# Designing a minibinder against a Bacteroides HU protein

The target is an HU family DNA-binding protein from Bacteroides.

Target sequence: MNKYELISGIAKHSGLTHNQVRKCLTGLLKVIKETLINEEKISIRGLGTFRLEETKVRKGYNIQTGQTVDISSRKIVRFRMSSWLLDLKRLF

Starting binder: MSEEEKLEEEFDAMIEAAEKRLDEIDDAMAEAKSKKDFKKLQKELIKFKRKLNDKAEKMLKKMPKEKLEEKKDRLGAFLFAIIIQIELFKSLN

The predicted pose of the binder on its target:
């Protein structure tokens, strides 16, 4: 299932148009991003928890050149699904 | 144990293993030392999502009708979350 198939499925089950669903998904992604930036975590009941993790800038050693180099930090978003089957059933 | 109960347990175990595999890919991306390796891992995440969906669809075809909607919903929720994760990852980096 890709992003387009997801939009189509939501539209079918919600009675919304594809365009309405696309706008909602865009808004959802924006809200989740902003929440993760500010609070590093967002929990959605019946789905799970997204967590923002950041790798810090690290000094790497290049054995072939003998030089240290900076390894840029990256932001990683992790997801943990709710482990309880009842929580998943409540979503649907 | 019936064949239906065995299939249900296998499906649930597959989803749990997929969560663990997702963690492994995420750890590797956090530790990647080059842009080239990082991009390879992002492609691996996309492939992982596709392979999970394909495997799960085959199992759902055999799933008892009374369990089918529950298992489809669990798969859908997990795949939805991975799609969001990929989109957020692009947006944050």
């Amino acid at each position: 299932m890709n992003k387009y198939e997801l939009i189509s499925g939501i539209a079918k089950h919600s009675g919304l148009t594809h365009n309405q669903v696309r706008k909602c998904l865009t808004g959802l992604l924006k809200v989740i991003k902003e929440t993760l930036i500010n609070e590093e975590k967002i929990s959605i009941r019946g789905l799970g928890t997204f967590r923002l993790e950041e790798t810090k800038v690290r000094k790497g050693y290049n054995i072939q050149t003998g030089q240290t180099v900076d390894i840029s930090s990256r932001k990683i978003v992790r997801f943990r699904m709710s482990s309880w089957l009842l929580d998943l059933k409540r979503l649907f | 144990m019936s064949e239906e109960e065995k299939l249900e347990e296998e499906f649930d175990a597959m989803i749990e293993a997929a969560e663990k595999r997702l963690d492994e890919i995420d750890d590797a991306m956090a530790e990647a030392k080059s842009k080239k390796d990082f991009k390879k891992l992002q492609k691996e995440l996309i492939k992982f999502k596709r392979k999970l969906n394909d495997k799960a669809e085959k199992m759902l075809k055999k799933m008892p009708k009374e369990k089918l909607e529950e298992k489809k919903d669990r798969l859908g929720a997990f795949l939805f979350a991975i799609i969001i994760q990929i989109e957020l990852f692009k947006s944050l980096n």

Every structure described here, and every rise, fall or lack of change, is computed rather than measured.

## The ends of the binder's first and third helices

What happens on changing binder Glu19 to Tyr, Leu79 to Lys, Leu88 to Met and Leu92 to Phe? Glu19 rests on target Met81 and Leu79 on target Met1, while Leu88 and Leu92 together cover target Ile32, Lys33, Ile37, Lys75 and Val77.

Predicted affinity falls, so the starting design remains the incumbent, the best so far. The mutant cannot be placed reliably on the target. Altering several packed leucines may spoil the fit.

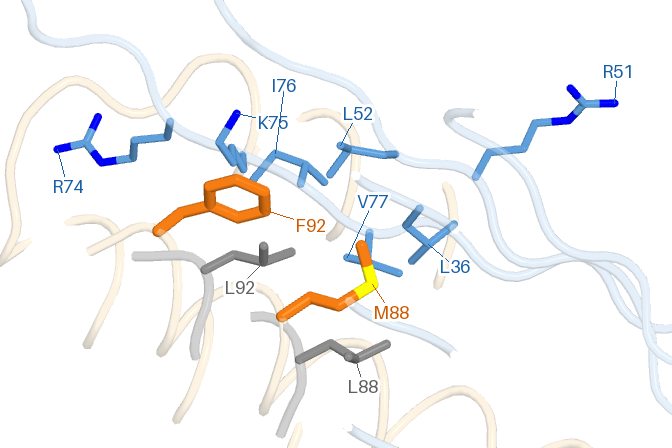
Leu88 to Met and Leu92 to Phe overlaid on the earlier pose near target Leu36, Lys75 and Val77, with old side chains gray, new ones orange and target residues blue. These views use one predicted model apiece and draw its polar contacts as dashes; the text counts only contacts that most of the models share.

What about binder Ala30 to Phe, Ser34 to Glu, Asn53 to Tyr and Asp73 to Glu? Ala30 grazes target Thr55 and Ile76, Ser34 grazes target Arg74, and Asn53 grazes target Met1. Asp73 has no regular partner.

The predicted effect is negative, and the incumbent stays. The binding geometry is too uncertain for contacts to explain why.

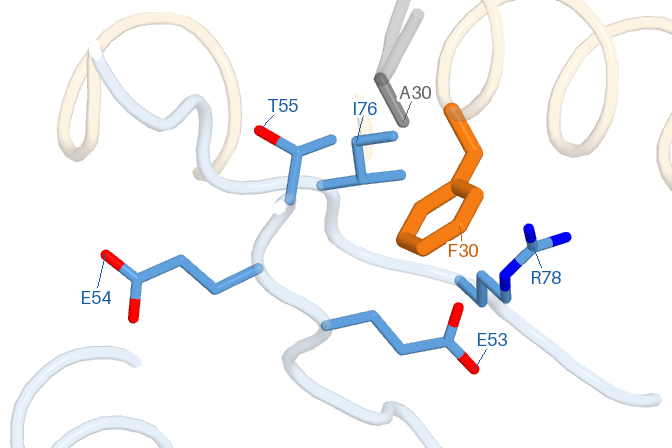
Ala30 to Phe beside target Glu53, Thr55 and Ile76.

How does the binder respond to Glu19 to Ala with Ala30 to Leu? In this first helix, Glu19 lies against target Met81, and Ala30 only just reaches target Thr55 and Ile76.

Predicted affinity rises, and both swaps are kept. Ala19 makes no lasting contact, but Leu30 nestles against target Glu53, Glu54, Thr55 and Ile76, and binder Asp23 gains a salt bridge to target Arg78. Leucine probably fills space that alanine left open, though either swap could contribute.

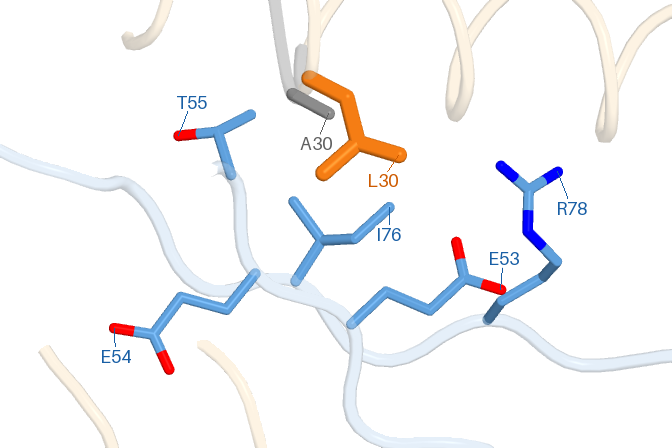
Ala30 to Leu beside target Glu53, Glu54, Thr55 and Ile76.

## The aromatic contacts and the binder's first loop

What follows from binder Ala32 to Glu and Phe80 to Tyr? Ala32, in the loop, makes a backbone hydrogen bond to target Arg74. Phe80, in the third helix, sits among target Leu6, Leu25, Leu28 and Leu47.

The predicted effect is strongly negative, and neither swap is kept. No dependable pose emerges. An all-leucine pocket would offer tyrosine's hydroxyl little to bond with, but Glu32 may also be responsible.

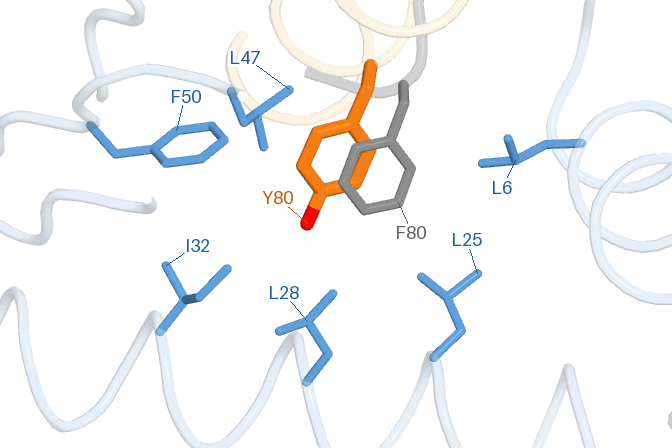
Phe80 to Tyr overlaid on the earlier pose among target Leu6, Leu25, Leu28 and Leu47.

What if the binder takes Leu30 to Gly, Phe78 to Leu, Leu79 to Lys and Ala81 to Val? Leu30 covers the patch around target Thr55 and Ile76. Phe78 meets target Phe79 and Met81, Leu79 meets target Met1, and Ala81 faces target Phe50 and Phe79.

Predicted affinity falls sharply, and the incumbent holds. With the mutant's placement unresolved, lost packing at position 30 and crowding at 81 are only possibilities.

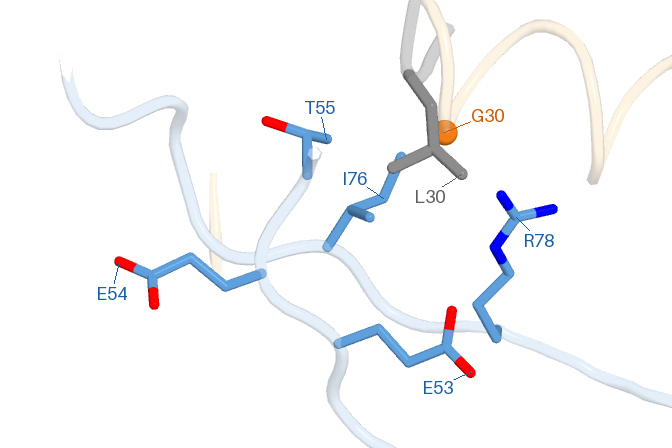
Leu30 to Gly near target Glu53, Thr55 and Ile76.

How do binder Lys33 to Trp and Phe78 to Ser fare? Lys33 brushes target Arg74 from the loop, while Phe78 leans on target Phe79 and Met81.

A large fall in predicted affinity rules this mutant out, and its pose is uncertain. Small, polar serine probably cannot replace the ring's nonpolar contact, although the bulky tryptophan could share the blame.

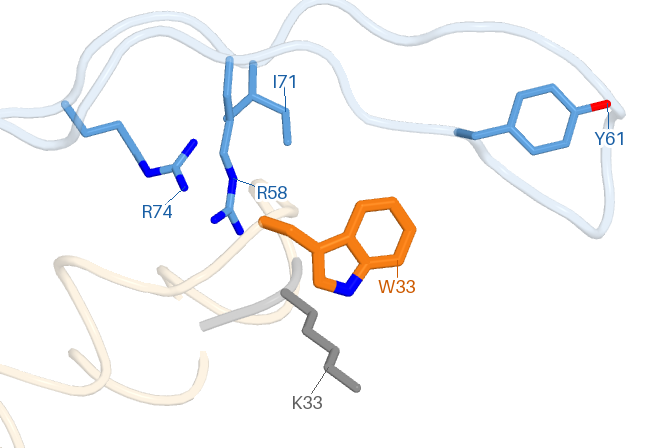
Lys33 to Trp near target Arg58, Tyr61, Ile71 and Arg74.

## Along the target strand around Ile76

What comes of binder Asp26 to Leu and Phe89 to Thr? Asp26 lies against target Ile76 and Arg78, and in the incumbent Phe89 only skims target Lys75.

The predicted effect is positive, making this mutant the incumbent. Leu26 keeps the same partners, and its nonpolar side chain may suit the isoleucine better. Thr89 touches target Ile76 and hydrogen-bonds to the backbone of target Val77, plausibly securing the strand's edge. Their contributions cannot be separated.

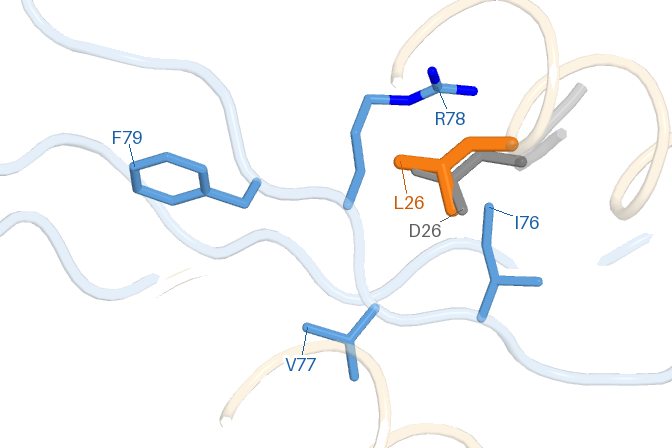
Asp26 to Leu beside target Ile76 and Arg78.

What do binder Ala32 to Glu and Ser91 to Pro do together? Ala32 has its backbone bond to target Arg74, and Ser91 touches and hydrogen-bonds to target Lys33.

Predicted affinity falls steeply, so both are discarded. Glu32 retains the backbone bond, but Pro91 loses hold of target Lys33. Farther away, binder Phe78 leaves target Phe79 and binder Ala81 leaves target Phe50. Proline may distort the third helix, yet Glu32 has now appeared in two large setbacks and remains suspect.

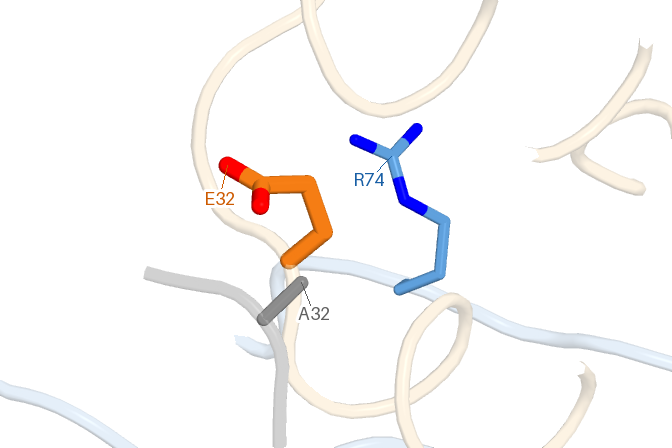
Ala32 to Glu next to target Arg74.

Where do binder Ile15 to Met and Lys33 to Glu lead? Ile15 contacts target Met81, and Lys33 lightly touches target Arg74.

The predicted effect is neutral, and the incumbent stands. Both new residues keep the old contacts. Glu33 forms no salt bridge with the arginine, which may be why reversing the charge seems to matter little.

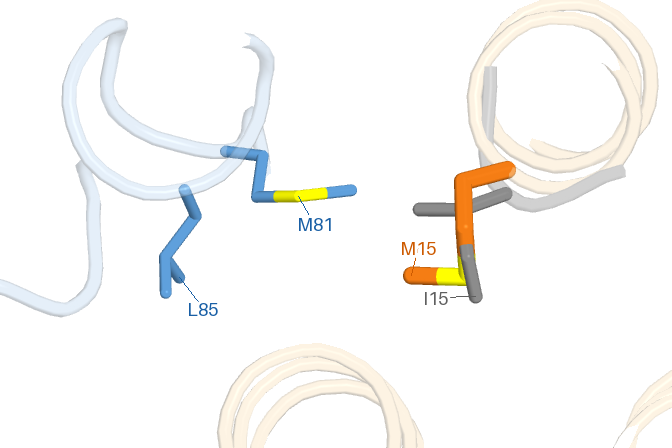
Ile15 to Met near target Met81 and Leu85.

## The target's C-terminal helix and hydrophobic face

What is the effect of binder Lys49 to Asp and Arg74 to Met? Lys49 grazes target Met1, while the binder's Arg74 lies on target Trp84 and Leu88.

Predicted affinity rises, and both swaps carry forward. Asp49 skims target Met1 and Asn2, Met74 meets target Lys89, and binder Gln85 gains packing against target Arg78 and Phe79. Both swaps make the binder more negative, which may suit a target rich in lysine and arginine.

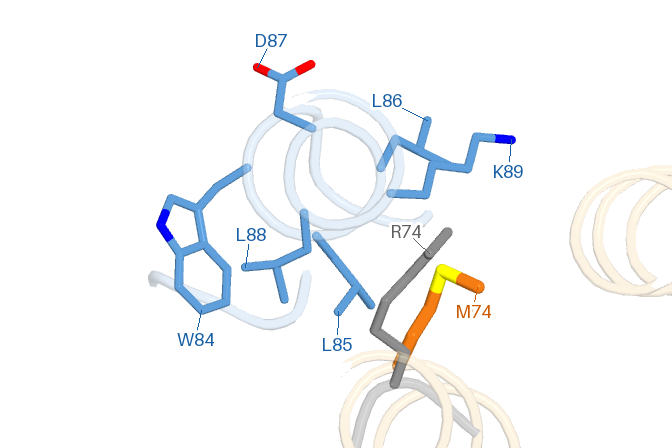
Binder Arg74 to Met beside target Trp84, Leu88 and Lys89.

How does a mutant with Asp73 to Glu, Ala77 to Val, Ala81 to Gly and Ile83 to Met compare? In the binder's third helix, Asp73 has no stable contact, and Ala77 just reaches target Leu47 and Leu85. Ala81 rests on target Phe50 and Phe79, and Ile83 on target Met1, Asn2 and Leu6.

The predicted effect is positive, and all four enter the incumbent. Val77 packs against target Leu47, Met81 and Leu85, and Met83 reaches target Leu25. Gly81 makes only glancing contacts, and Glu73 remains free. Fuller nonpolar packing may explain the gain, with glycine perhaps leaving room for the target's rings.

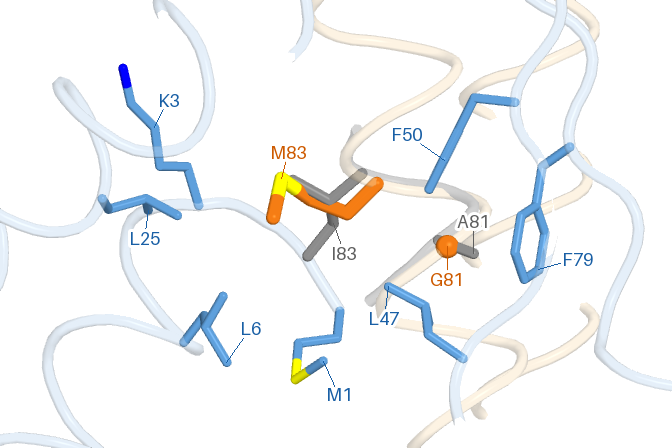
Ile83 to Met and Ala81 to Gly near target Leu6, Leu25, Phe50 and Phe79.

## The patch around target Thr55

What results from binder Leu30 to Asp and Val77 to Asp? Leu30 contacts target Glu53, Glu54 and Ile76 and makes a backbone hydrogen bond to target Thr55. Val77 sits among target Leu47, Met81 and Leu85.

The predicted effect is strongly negative, leaving the incumbent in place. Asp30 touches only target Thr55 and Ile76, and Asp77 only target Leu47. One carboxylate is probably repelled by the glutamates, while the other would be costly to bury among nonpolar residues.

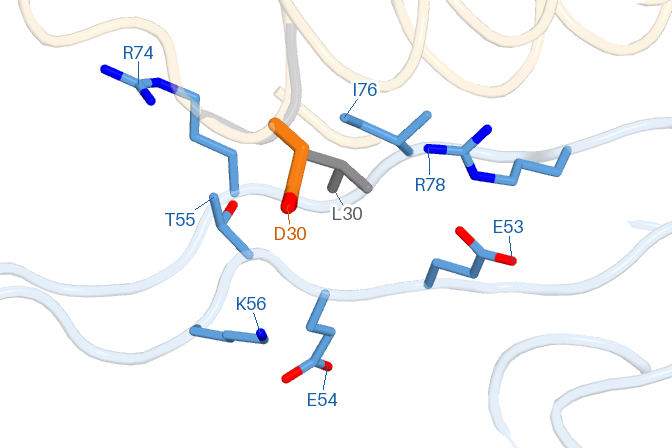
Leu30 to Asp near target Glu53, Glu54, Thr55 and Ile76.

What about binder Glu8 to Tyr, Ile15 to Trp, Leu30 to Lys and Asn93 to Glu? Glu8 has no regular partner, Ile15 now only brushes target Met81, Leu30 occupies the same patch, and Asn93 hydrogen-bonds to the backbone of target Lys75.

Predicted affinity falls, and none is kept. Lys30 forms a salt bridge with target Glu53 but gives up target Ile76, as do binder Leu26 and Met29. Glu93 loses the backbone bond, Trp15 grazes target Leu86, and Tyr8 stays free. The salt bridge apparently does not offset the losses.

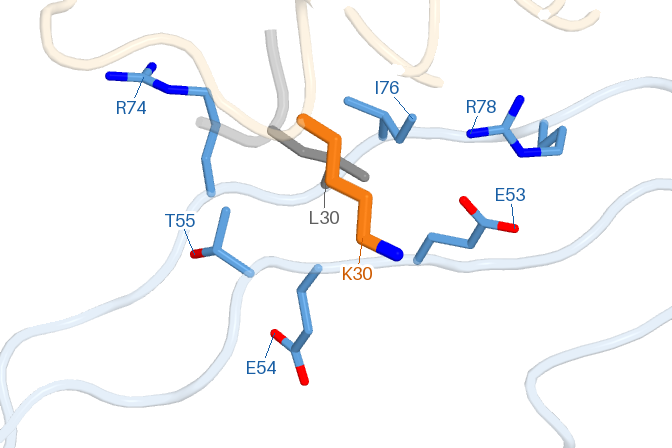
Leu30 to Lys near target Glu53, Glu54 and Ile76.

## The surface around target Leu47

How do binder Val77 to Ile and Ile82 to Val perform? Val77 contacts target Leu47, Met81 and Leu85, whereas Ile82 scarcely reaches target Phe79.

Predicted affinity is essentially unchanged, so the incumbent stays. Ile77 retains target Leu47 and Met81, and Val82 remains marginal. Such similar side chains seem interchangeable here.

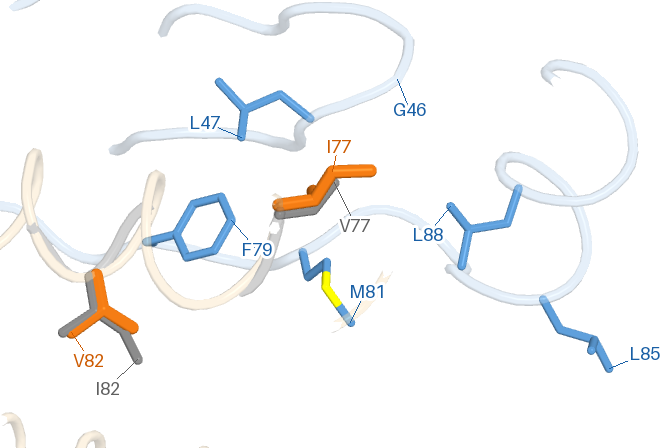
Val77 to Ile and Ile82 to Val near target Leu47, Phe79 and Met81.

What happens with binder Lys35 to Val and Val77 to Leu? Lys35, in the second helix, skims target Arg74, and Val77 has the same nonpolar partners as before.

The predicted effect is neutral, and neither swap is adopted. Leu77 meets target Leu47, Trp84 and Leu85. Val35 settles against target Arg74, while binder Ser34 loses its backbone bond to that residue. These exchanges may roughly cancel.

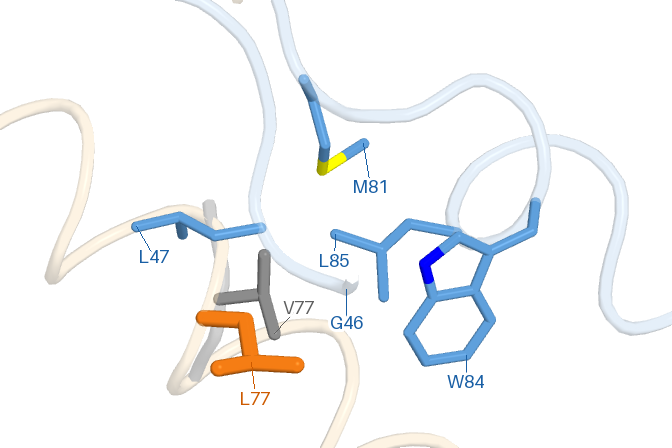
Val77 to Leu beside target Leu47, Trp84 and Leu85.

What do binder Gly81 to Phe and Ser91 to Thr bring? Gly81 lightly touches target Leu47, Phe50 and Phe79, and Ser91 hydrogen-bonds to target Lys33.

Predicted affinity falls, and the incumbent is retained. Phe81 presses against glycine's former neighbors and target Trp84, but binder Val77 loses target Leu47 and Met81, and Thr91 lacks serine's hydrogen bond. New contacts from the first helix suggest that the ring shifts the binder, though either swap could cause the fall.

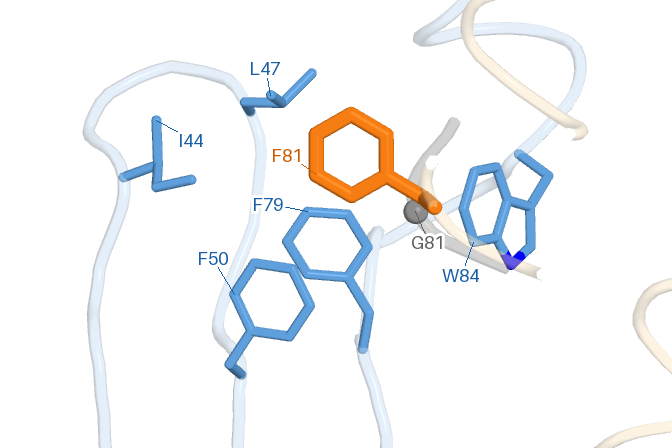
Gly81 to Phe among target Leu47, Phe50, Phe79 and Trp84.

## What this target wants from a binder

The best design overall carries Glu19 to Ala, Asp26 to Leu, Ala30 to Leu, Lys49 to Asp, Asp73 to Glu, Arg74 to Met, Ala77 to Val, Ala81 to Gly, Ile83 to Met and Phe89 to Thr. Its interface is confidently modelled, and its predicted affinity is far above the start's.

Final binder: MSEEEKLEEEFDAMIEAAAKRLDEILDAMLEAKSKKDFKKLQKELIKFDRKLNDKAEKMLKKMPKEKLEEKKEMLGVFLFGIMIQIELTKSLN

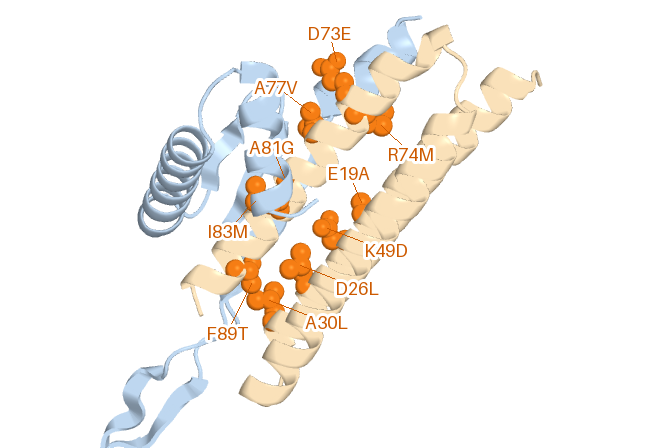
The final complex, with the target pale blue, the binder pale orange and side chains that differ from the start as orange spheres.

The predictions favor a third helix with a nonpolar face, formed by binder Met74, Val77, Phe78, Phe80, Met83, Ile84, Leu88 and Leu92. Position 77 accepts valine, isoleucine or leucine, while 81 appears best kept small. In the first helix, leucines at 26 and 30 cover target Ile76, and binder Asp23 and Asp27 pair with target Arg78, with Asp23 also reaching target Arg80. Polar side chains at binder 85, 89 and 93 bond to the target strand's backbone, and Ser91 holds target Lys33.

The predictions disfavor mutants with charge, glycine or phenylalanine at binder position 30, aspartate at 77, bulk at 81, glutamate at 32 or lysine at 79, as well as those replacing Phe78, Phe80 or Ser91. Because every mutant combines swaps, each of these preferences is an inference.